The target is a RelE/ParE family toxin from a type II toxin-antitoxin system of Pseudomonadota: MSRVFKTRYFSRWMRKTALTDPALCAAVEEMRCGLVDADLGGGVVKKRVALPGRGKSGGARTLVATRLGNRWFFVFGFEKSARANISAVELEALQALASQLLARTPAQLNKAVEDGFLQEICHERQDPHQTSRQESDP

The starting binder is a 117-residue nanobody: QVQLQESGGGLVQPGGSLRLSCAASGSIFSGDLFGWYRQAPGKQRELVAAITRKGTTTYADSVKGRFTISRDNAKNTVYLQMNSLKPEDTAVYYCTANDFLYDKEYWGQGTQVTVSS

The two are predicted to dock like this:
Amino acid sequence: MSRVFKTRYFSRWMRKTALTDPALCAAVEEMRCGLVDADLGGGVVKKRVALPGRGKSGGARTLVATRLGNRWFFVFGFEKSARANISAVELEALQALASQLLARTPAQLNKAVEDGFLQEICHERQDPHQTSRQESDP
Amino acid sequence: QVQLQESGGGLVQPGGSLRLSCAASGSIFSGDLFGWYRQAPGKQRELVAAITRKGTTTYADSVKGRFTISRDNAKNTVYLQMNSLKPEDTAVYYCTANDFLYDKEYWGQGTQVTVSS
């Protein structure tokens, strides 16, 4: 069960695109199987995400903070038509951000979501009528 | 309110030098990326140089070898040393700061650099 997030910067950029959260979630499942477009080091991978109605090369490029485990943060994105690639200084800044994000505890992540700095997505299908059945009571 | 303040612009002869300064508040100075952009009259704004917290730099091809960006963490200040200035370097120079997590982008008000006889 992976936890998947978007930063505020990514979410603002994403609203200007045809990307959808389901497309990001599908991209995470591909990355879990080793399908990344580049490992840029420092906890940052590059992943192309297809846009609806676009050809193979018409997708968006995303940068994702992850150690290829159970946490995934979409931190940056661009379309090929707008720029060819990320600059070295942008990558280093995003690697520093990735280190910070990947070091956060679950409570710190929950707080960031409550404060609106992260948006959690890709919630697995859960029973809408769910109750707290797993109790910590002795 | 002014959160980035440029200084050091002015008139200089071709071949001369200027040093631009950009003072930032501590919270902004702790951000991810600082840069200098310039805009000549009738031209689009262009990146001149950028620097990260760790000191990694990048430069536009037109200024490589002539300009140096640096930072002084004790003074919360970023500098642009401009050497071997040419008339085509004439522009308003803007200091910028970016924070990718909180989606913040800051710009100074600009400082004029004029390279002319």

The nanobody's CDR1 and CDR2 loops meet the target's helical residues V89 and E92. CDR3 covers a hydrophobic patch including target A93, L94, L97 and F117, and reaches another helical stretch bearing R8, Y9 and R12. Numbering is sequential along each chain, with no antibody scheme applied. All structures and outcomes here are model predictions, so experiments might disagree.

## Mutant 1: T52L, L101Y, Y102R, D103G

Q: Binder T52 hydrogen-bonds to target E92. In CDR3, L101 touches target T7 and L97, Y102 touches target F117, and D103 forms a salt bridge with target R12. Are T52L, L101Y, Y102R and D103G together affinity-enhancing, affinity-reducing or neutral?

A: Strongly affinity-reducing, the model predicts, and no reliable pose emerges. Losing the hydrogen bond and salt bridge may contribute, but no single substitution can be blamed.

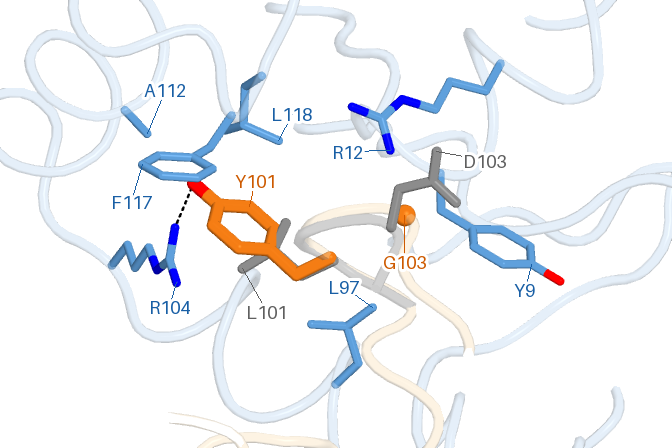
L101Y and D103G near target Y9, R12, L97 and F117, with old side chains gray, new ones orange and target residues blue. The close-ups each come from a single predicted structure, whose polar contacts are dashed; only those that persist from model to model count as bonds in the text.

## Mutant 2: F100Y

Q: In CDR3, F100 rests against target Y9, A93 and L94. Is the binder improved by F100Y?

A: It appears not; predicted binding hardly changes, so phenylalanine stays. Tyrosine keeps those contacts and adds target F76, suggesting that its hydroxyl fits but offers little.

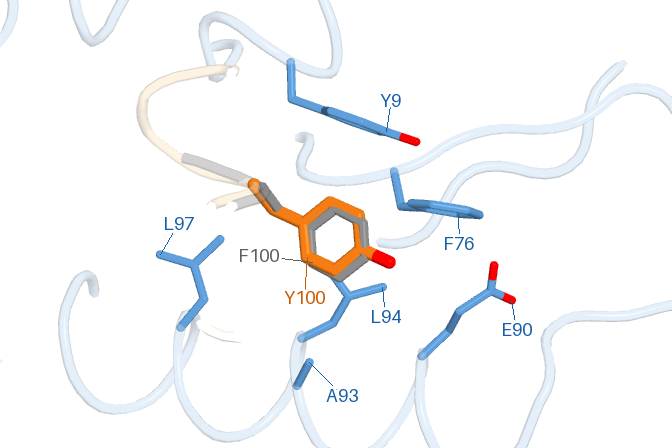
F100Y among target Y9, F76, A93 and L94.

## Mutant 3: D103L

Q: Besides pairing with target R12, binder D103 touches target R8 and Y9. Is D103L likely to hurt the interaction?

A: Yes, predicted binding drops sharply, and the pose becomes uncertain. Leucine is similar in shape but uncharged, probably a poor match for the nearby arginines.

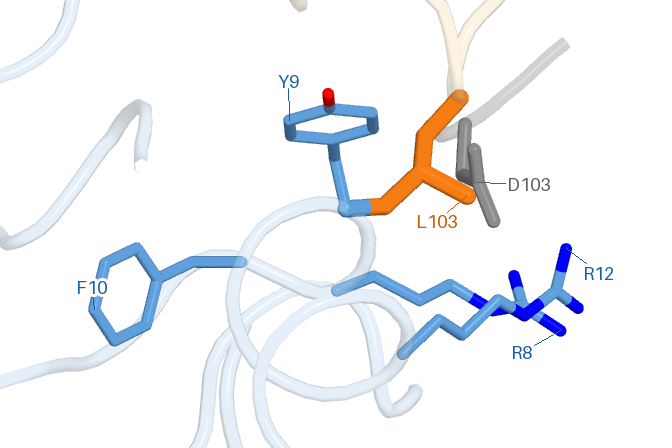
D103L beside target R8, Y9 and R12.

## Mutant 4: T52V

Q: In CDR2, T52 touches target V89 and hydrogen-bonds to target E92. How should T52V be classified?

A: As affinity-reducing in the model, with no dependable pose. Valine puts a methyl where threonine has a hydroxyl, suggesting that the hydrogen bond matters.

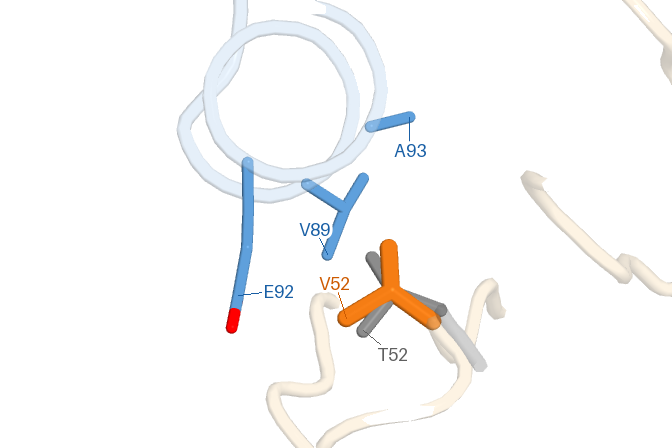
T52V beside target V89, E92 and A93.

## Mutant 5: L101F

Q: Binder L101 lies against target T7 and L97. Does L101F improve the design?

A: It appears so; predicted binding strengthens, and this becomes the current lead. Phenylalanine leaves target T7, keeps L97 and reaches the target's L101, R104, F117 and L118. The broad ring probably fills this largely hydrophobic pocket better.

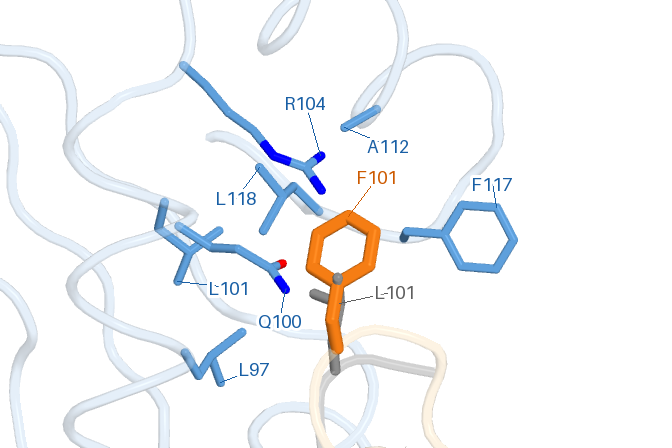
Binder L101F among target L97, L101, R104, F117 and L118.

## Mutant 6: F101P

Q: Binder F101 now occupies that pocket by target L97 and F117. Would F101P hurt?

A: Yes, badly, according to the prediction, which cannot place the binder reliably. Proline lacks the aromatic ring's reach and may also distort the CDR3 backbone.

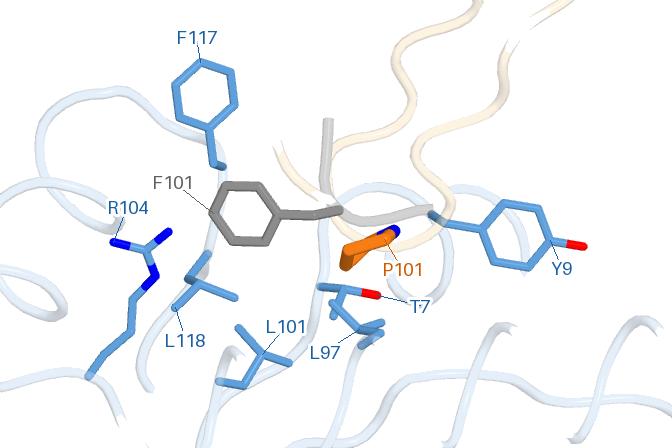
F101P near target L97, L101, F117 and L118.

## Mutant 7: K54R, T56R, T58E, F100L

Q: In CDR2, K54 touches target E92, T56 hydrogen-bonds to it, and T58 touches target V89. Binder F100 contacts target Y9, A93 and L94. Do K54R, T56R, T58E and F100L enhance affinity, reduce it or leave it alone?

A: They enhance predicted affinity, and all four join the current lead. Binder R56 lies along target A88 and V89 and forms a salt bridge with E92, while binder E58 hydrogen-bonds to target S87. Binder R54 only grazes target E92, and L100 retains target A93 and L94. The new polar contacts plausibly help, though the gain belongs to the set.

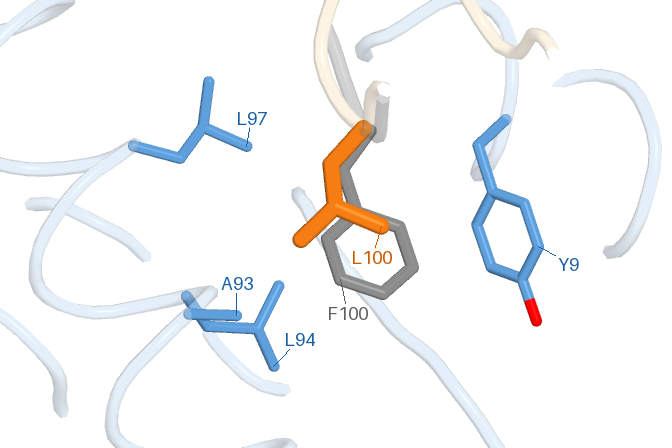
F100L near target Y9, A93, L94 and L97.

## Mutant 8: E58D

Q: Binder E58 hydrogen-bonds to target S87 and touches V89. Is E58D an improvement?

A: Apparently not; modelled binding is about equal, and glutamate stays. The shorter aspartate keeps target V89 but loses the hydrogen bond, which therefore seems dispensable.

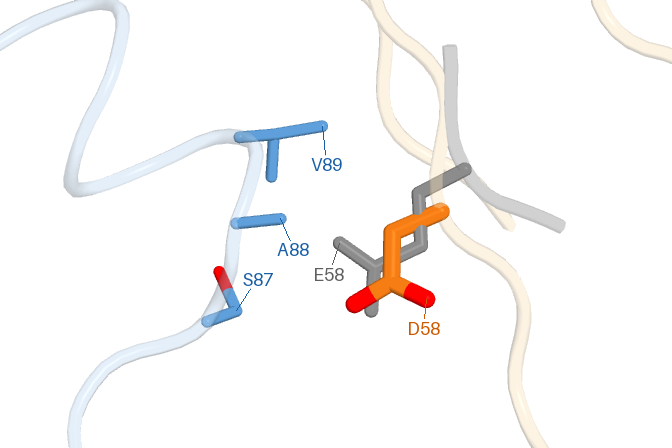
E58D beside target S87, A88 and V89.

## Mutant 9: R54Y, R56K, E58N, Y102M

Q: Binder R54 skims target E92, R56 pairs with it, E58 bonds to target S87, and Y102 touches target F117. Are R54Y, R56K, E58N and Y102M likely to hurt?

A: Yes, a large loss is predicted. The new side chains keep much the same packing, but the salt bridge to target E92 and the bond to S87 disappear. Since E58D tolerates losing the latter, the salt bridge is the likelier suspect.

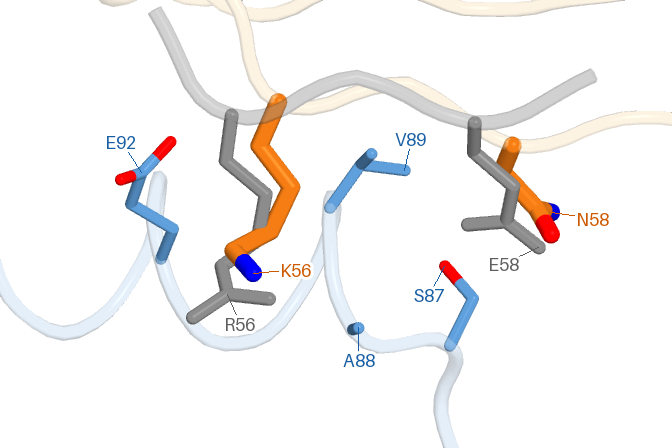
R56K and E58N beside target S87, A88, V89 and E92.

## Mutant 10: R54Y, R56L, F101M, D103W

Q: Binder R54 sits near target E92, R56 and D103 pair with target E92 and R12 respectively, and F101 fills the pocket. How do R54Y, R56L, F101M and D103W affect affinity?

A: They greatly reduce it in the model, leaving no trustworthy pose. Removing the salt bridges and the pocket's aromatic ring together probably costs too much.

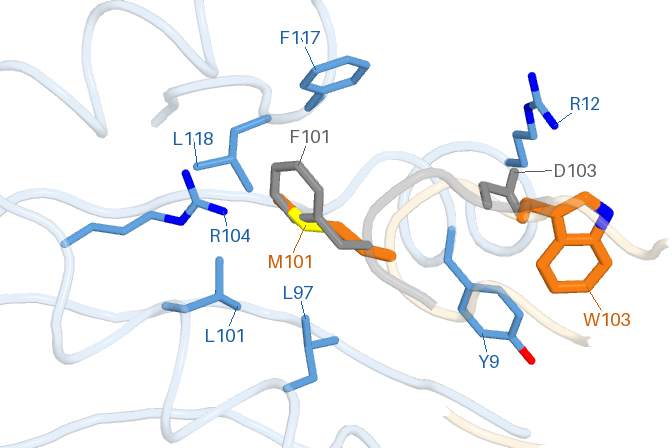
F101M and D103W near target Y9, R12, L97 and F117.

## Mutant 11: R54K, E58K, L100I, D103N

Q: Binder R54 grazes target E92, E58 bonds to target S87, L100 touches target A93 and L94, and D103 pairs with target R12. Do R54K, E58K, L100I and D103N improve things?

A: It appears not; predicted binding is far weaker and the pose unresolved. Neutralizing binder D103 is a plausible cause, although the charge reversal at 58 could also matter.

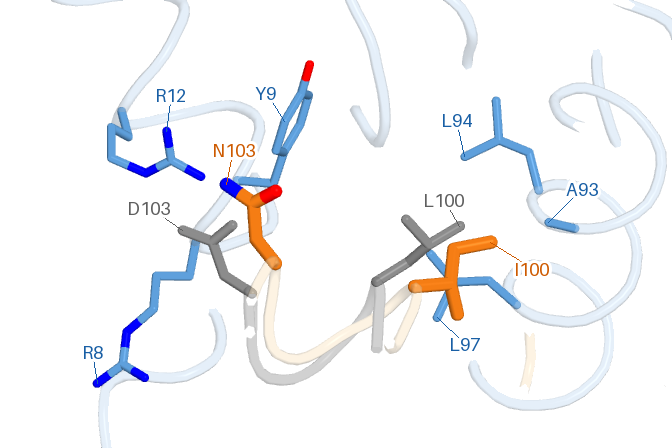
L100I and D103N, overlaid on the earlier design's pose, near target R8, R12, A93 and L94.

## Mutant 12: R54H, G55N, R56I, L100W

Q: Binder R54 and G55 lightly brush target E92, R56 pairs with it, and L100 touches target A93 and L94. Would R54H, G55N, R56I and L100W hurt?

A: Yes, modelled binding weakens. Binder H54 hydrogen-bonds to target E92, N55 has no lasting contact, and I56 keeps the packing without the salt bridge. Binder W100 touches target Y9, F76, E90 and L94, and binder S30 gains a hydrogen bond to target Q100. These additions may not repay the lost charge pairing.

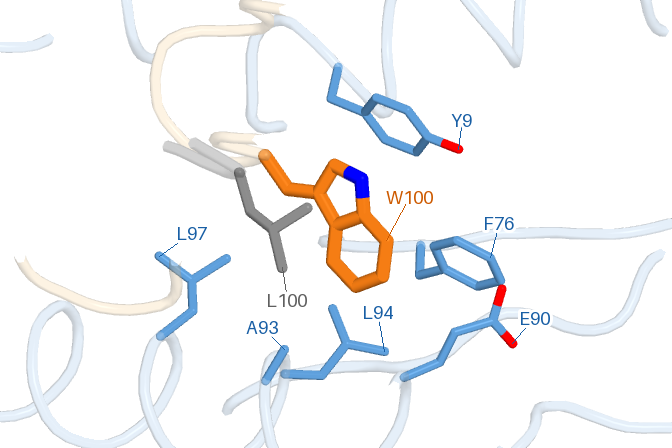
L100W among target Y9, F76, E90 and L94.

## Mutant 13: R56G

Q: Binder R56 runs along target A88 and V89 to pair with E92. Is R56G enhancing, reducing or neutral?

A: It reduces predicted affinity. Glycine scarcely reaches target V89 and E92. This isolates arginine's contribution, which probably combines charge and packing.

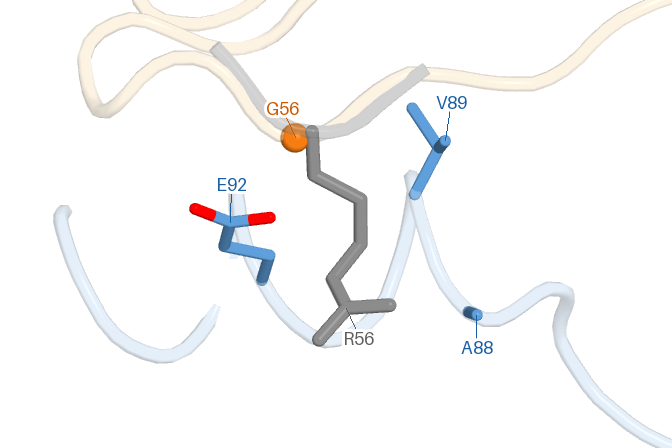
R56G beside target A88, V89 and E92.

## Mutant 14: T57M

Q: In CDR2, T57 makes only glancing contact with target V89. Does T57M help?

A: It appears not; computed binding is similar, so threonine stays. Methionine remains just as peripheral, which likely explains the indifference.

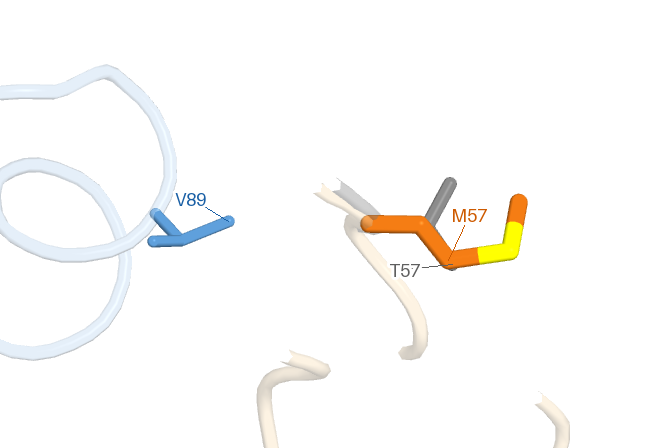
T57M near target V89.

## Mutant 15: L33N, A50R, R53N, Y102I

Q: CDR1's L33 rests on target V89, CDR2's A50 brushes it, R53 has no regular partner, and Y102 touches target F117. Are L33N, A50R, R53N and Y102I likely to do harm?

A: Yes, severe harm is predicted, with no settled pose. A polar asparagine and a bulky arginine may both suit the hydrophobic target V89 poorly, though neither is tested alone.

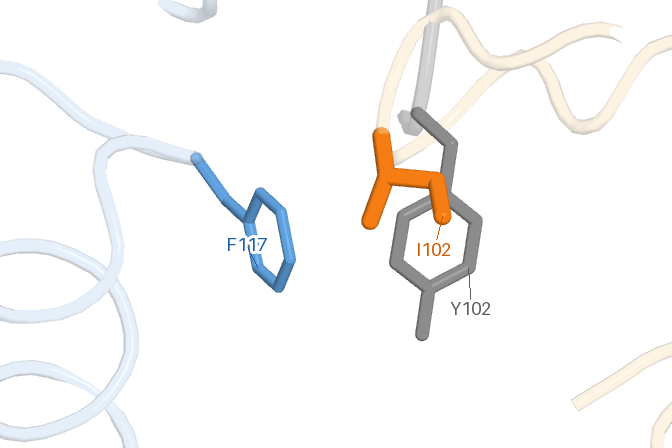
Y102I beside target F117.

## Mutant 16: D103F

Q: Binder D103 touches target R8 and Y9 and pairs with R12. How should D103F be classified?

A: As strongly affinity-reducing in the prediction, with the binder's placement uncertain. As with leucine, hydrophobic bulk seems unable to replace aspartate at this basic patch.

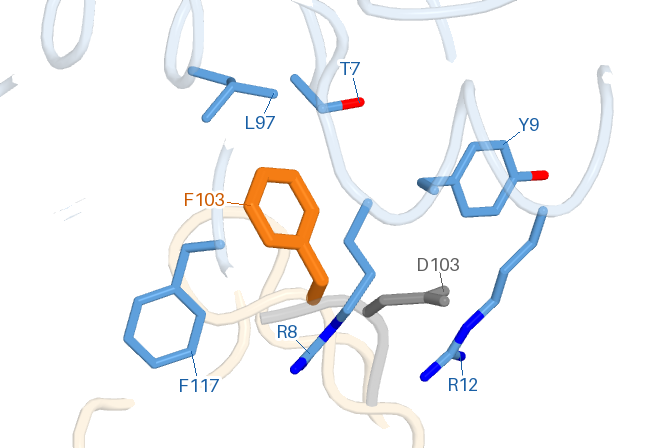
D103F near target R8, Y9 and R12.

## Mutant 17: D103E

Q: Binder D103 offers its carboxylate to target R12. Is the design improved by D103E, which lengthens the side chain by a carbon?

A: It appears not; predicted binding worsens greatly. Yet glutamate forms salt bridges with target R8 and R12 and hydrogen-bonds to the Y9 backbone, while binder R54 settles against target E92. The contacts do not explain the loss; perhaps the extra length strains the loop.

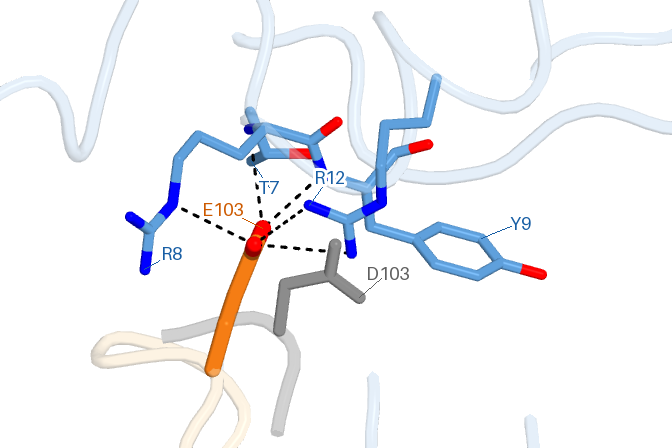
D103E beside target R8, Y9 and R12.

## Mutant 18: Y102R

Q: Binder Y102 leans on target F117. Is Y102R likely to hurt?

A: No, it is predicted to help, and it joins the current lead. Arginine also rests on target F117, so the contacts alone give no explanation, although a cation–π interaction is possible. Mutant 1 includes this same substitution, showing how a losing combination can contain a change that helps in another setting.

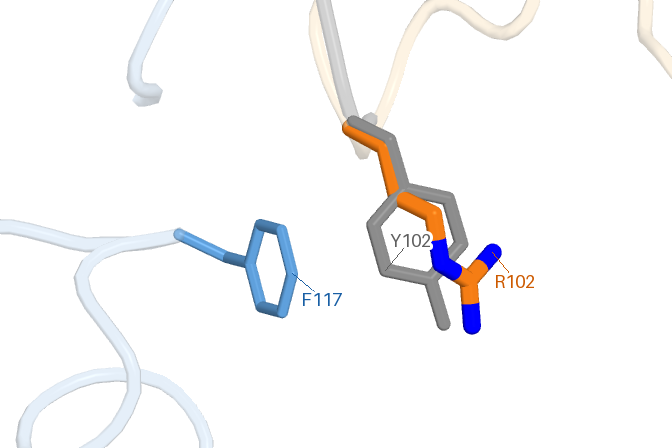
Y102R beside target F117.

## The final design

The best design carries K54R, T56R, T58E, F100L, L101F and Y102R, and has a confidently modelled interface and much better predicted binding than the start: QVQLQESGGGLVQPGGSLRLSCAASGSIFSGDLFGWYRQAPGKQRELVAAITRRGRTEYADSVKGRFTISRDNAKNTVYLQMNSLKPEDTAVYYCTANDLFRDKEYWGQGTQVTVSS

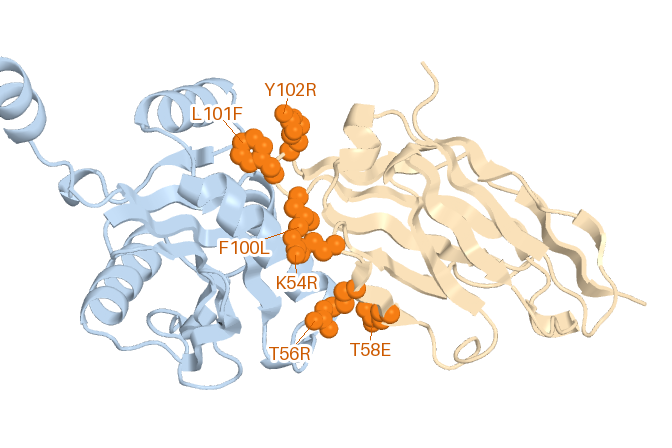
The final complex, with the target pale blue, the binder pale orange and side chains that differ from the start as orange spheres.

## What this target wants

In CDR3, the predictions favor phenylalanine at 101 for the pocket around target L97 and F117, arginine at 102 against F117, and specifically aspartate at 103 opposite target R12. Binder position 100 seems more forgiving, with leucine or an aromatic ring covering target A93 and L94.

Around target V89 and E92, they favor a hydrogen-bonding threonine at binder position 52 and a salt-bridging arginine at 56, with leucine retained at 33. Either acid serves at 58, and 57 appears to matter little.

The changes to avoid, by these predictions, are removing the hydroxyl at 52, giving up arginine at 56, putting proline at 101 and replacing aspartate at 103, even with a glutamate that makes more contacts.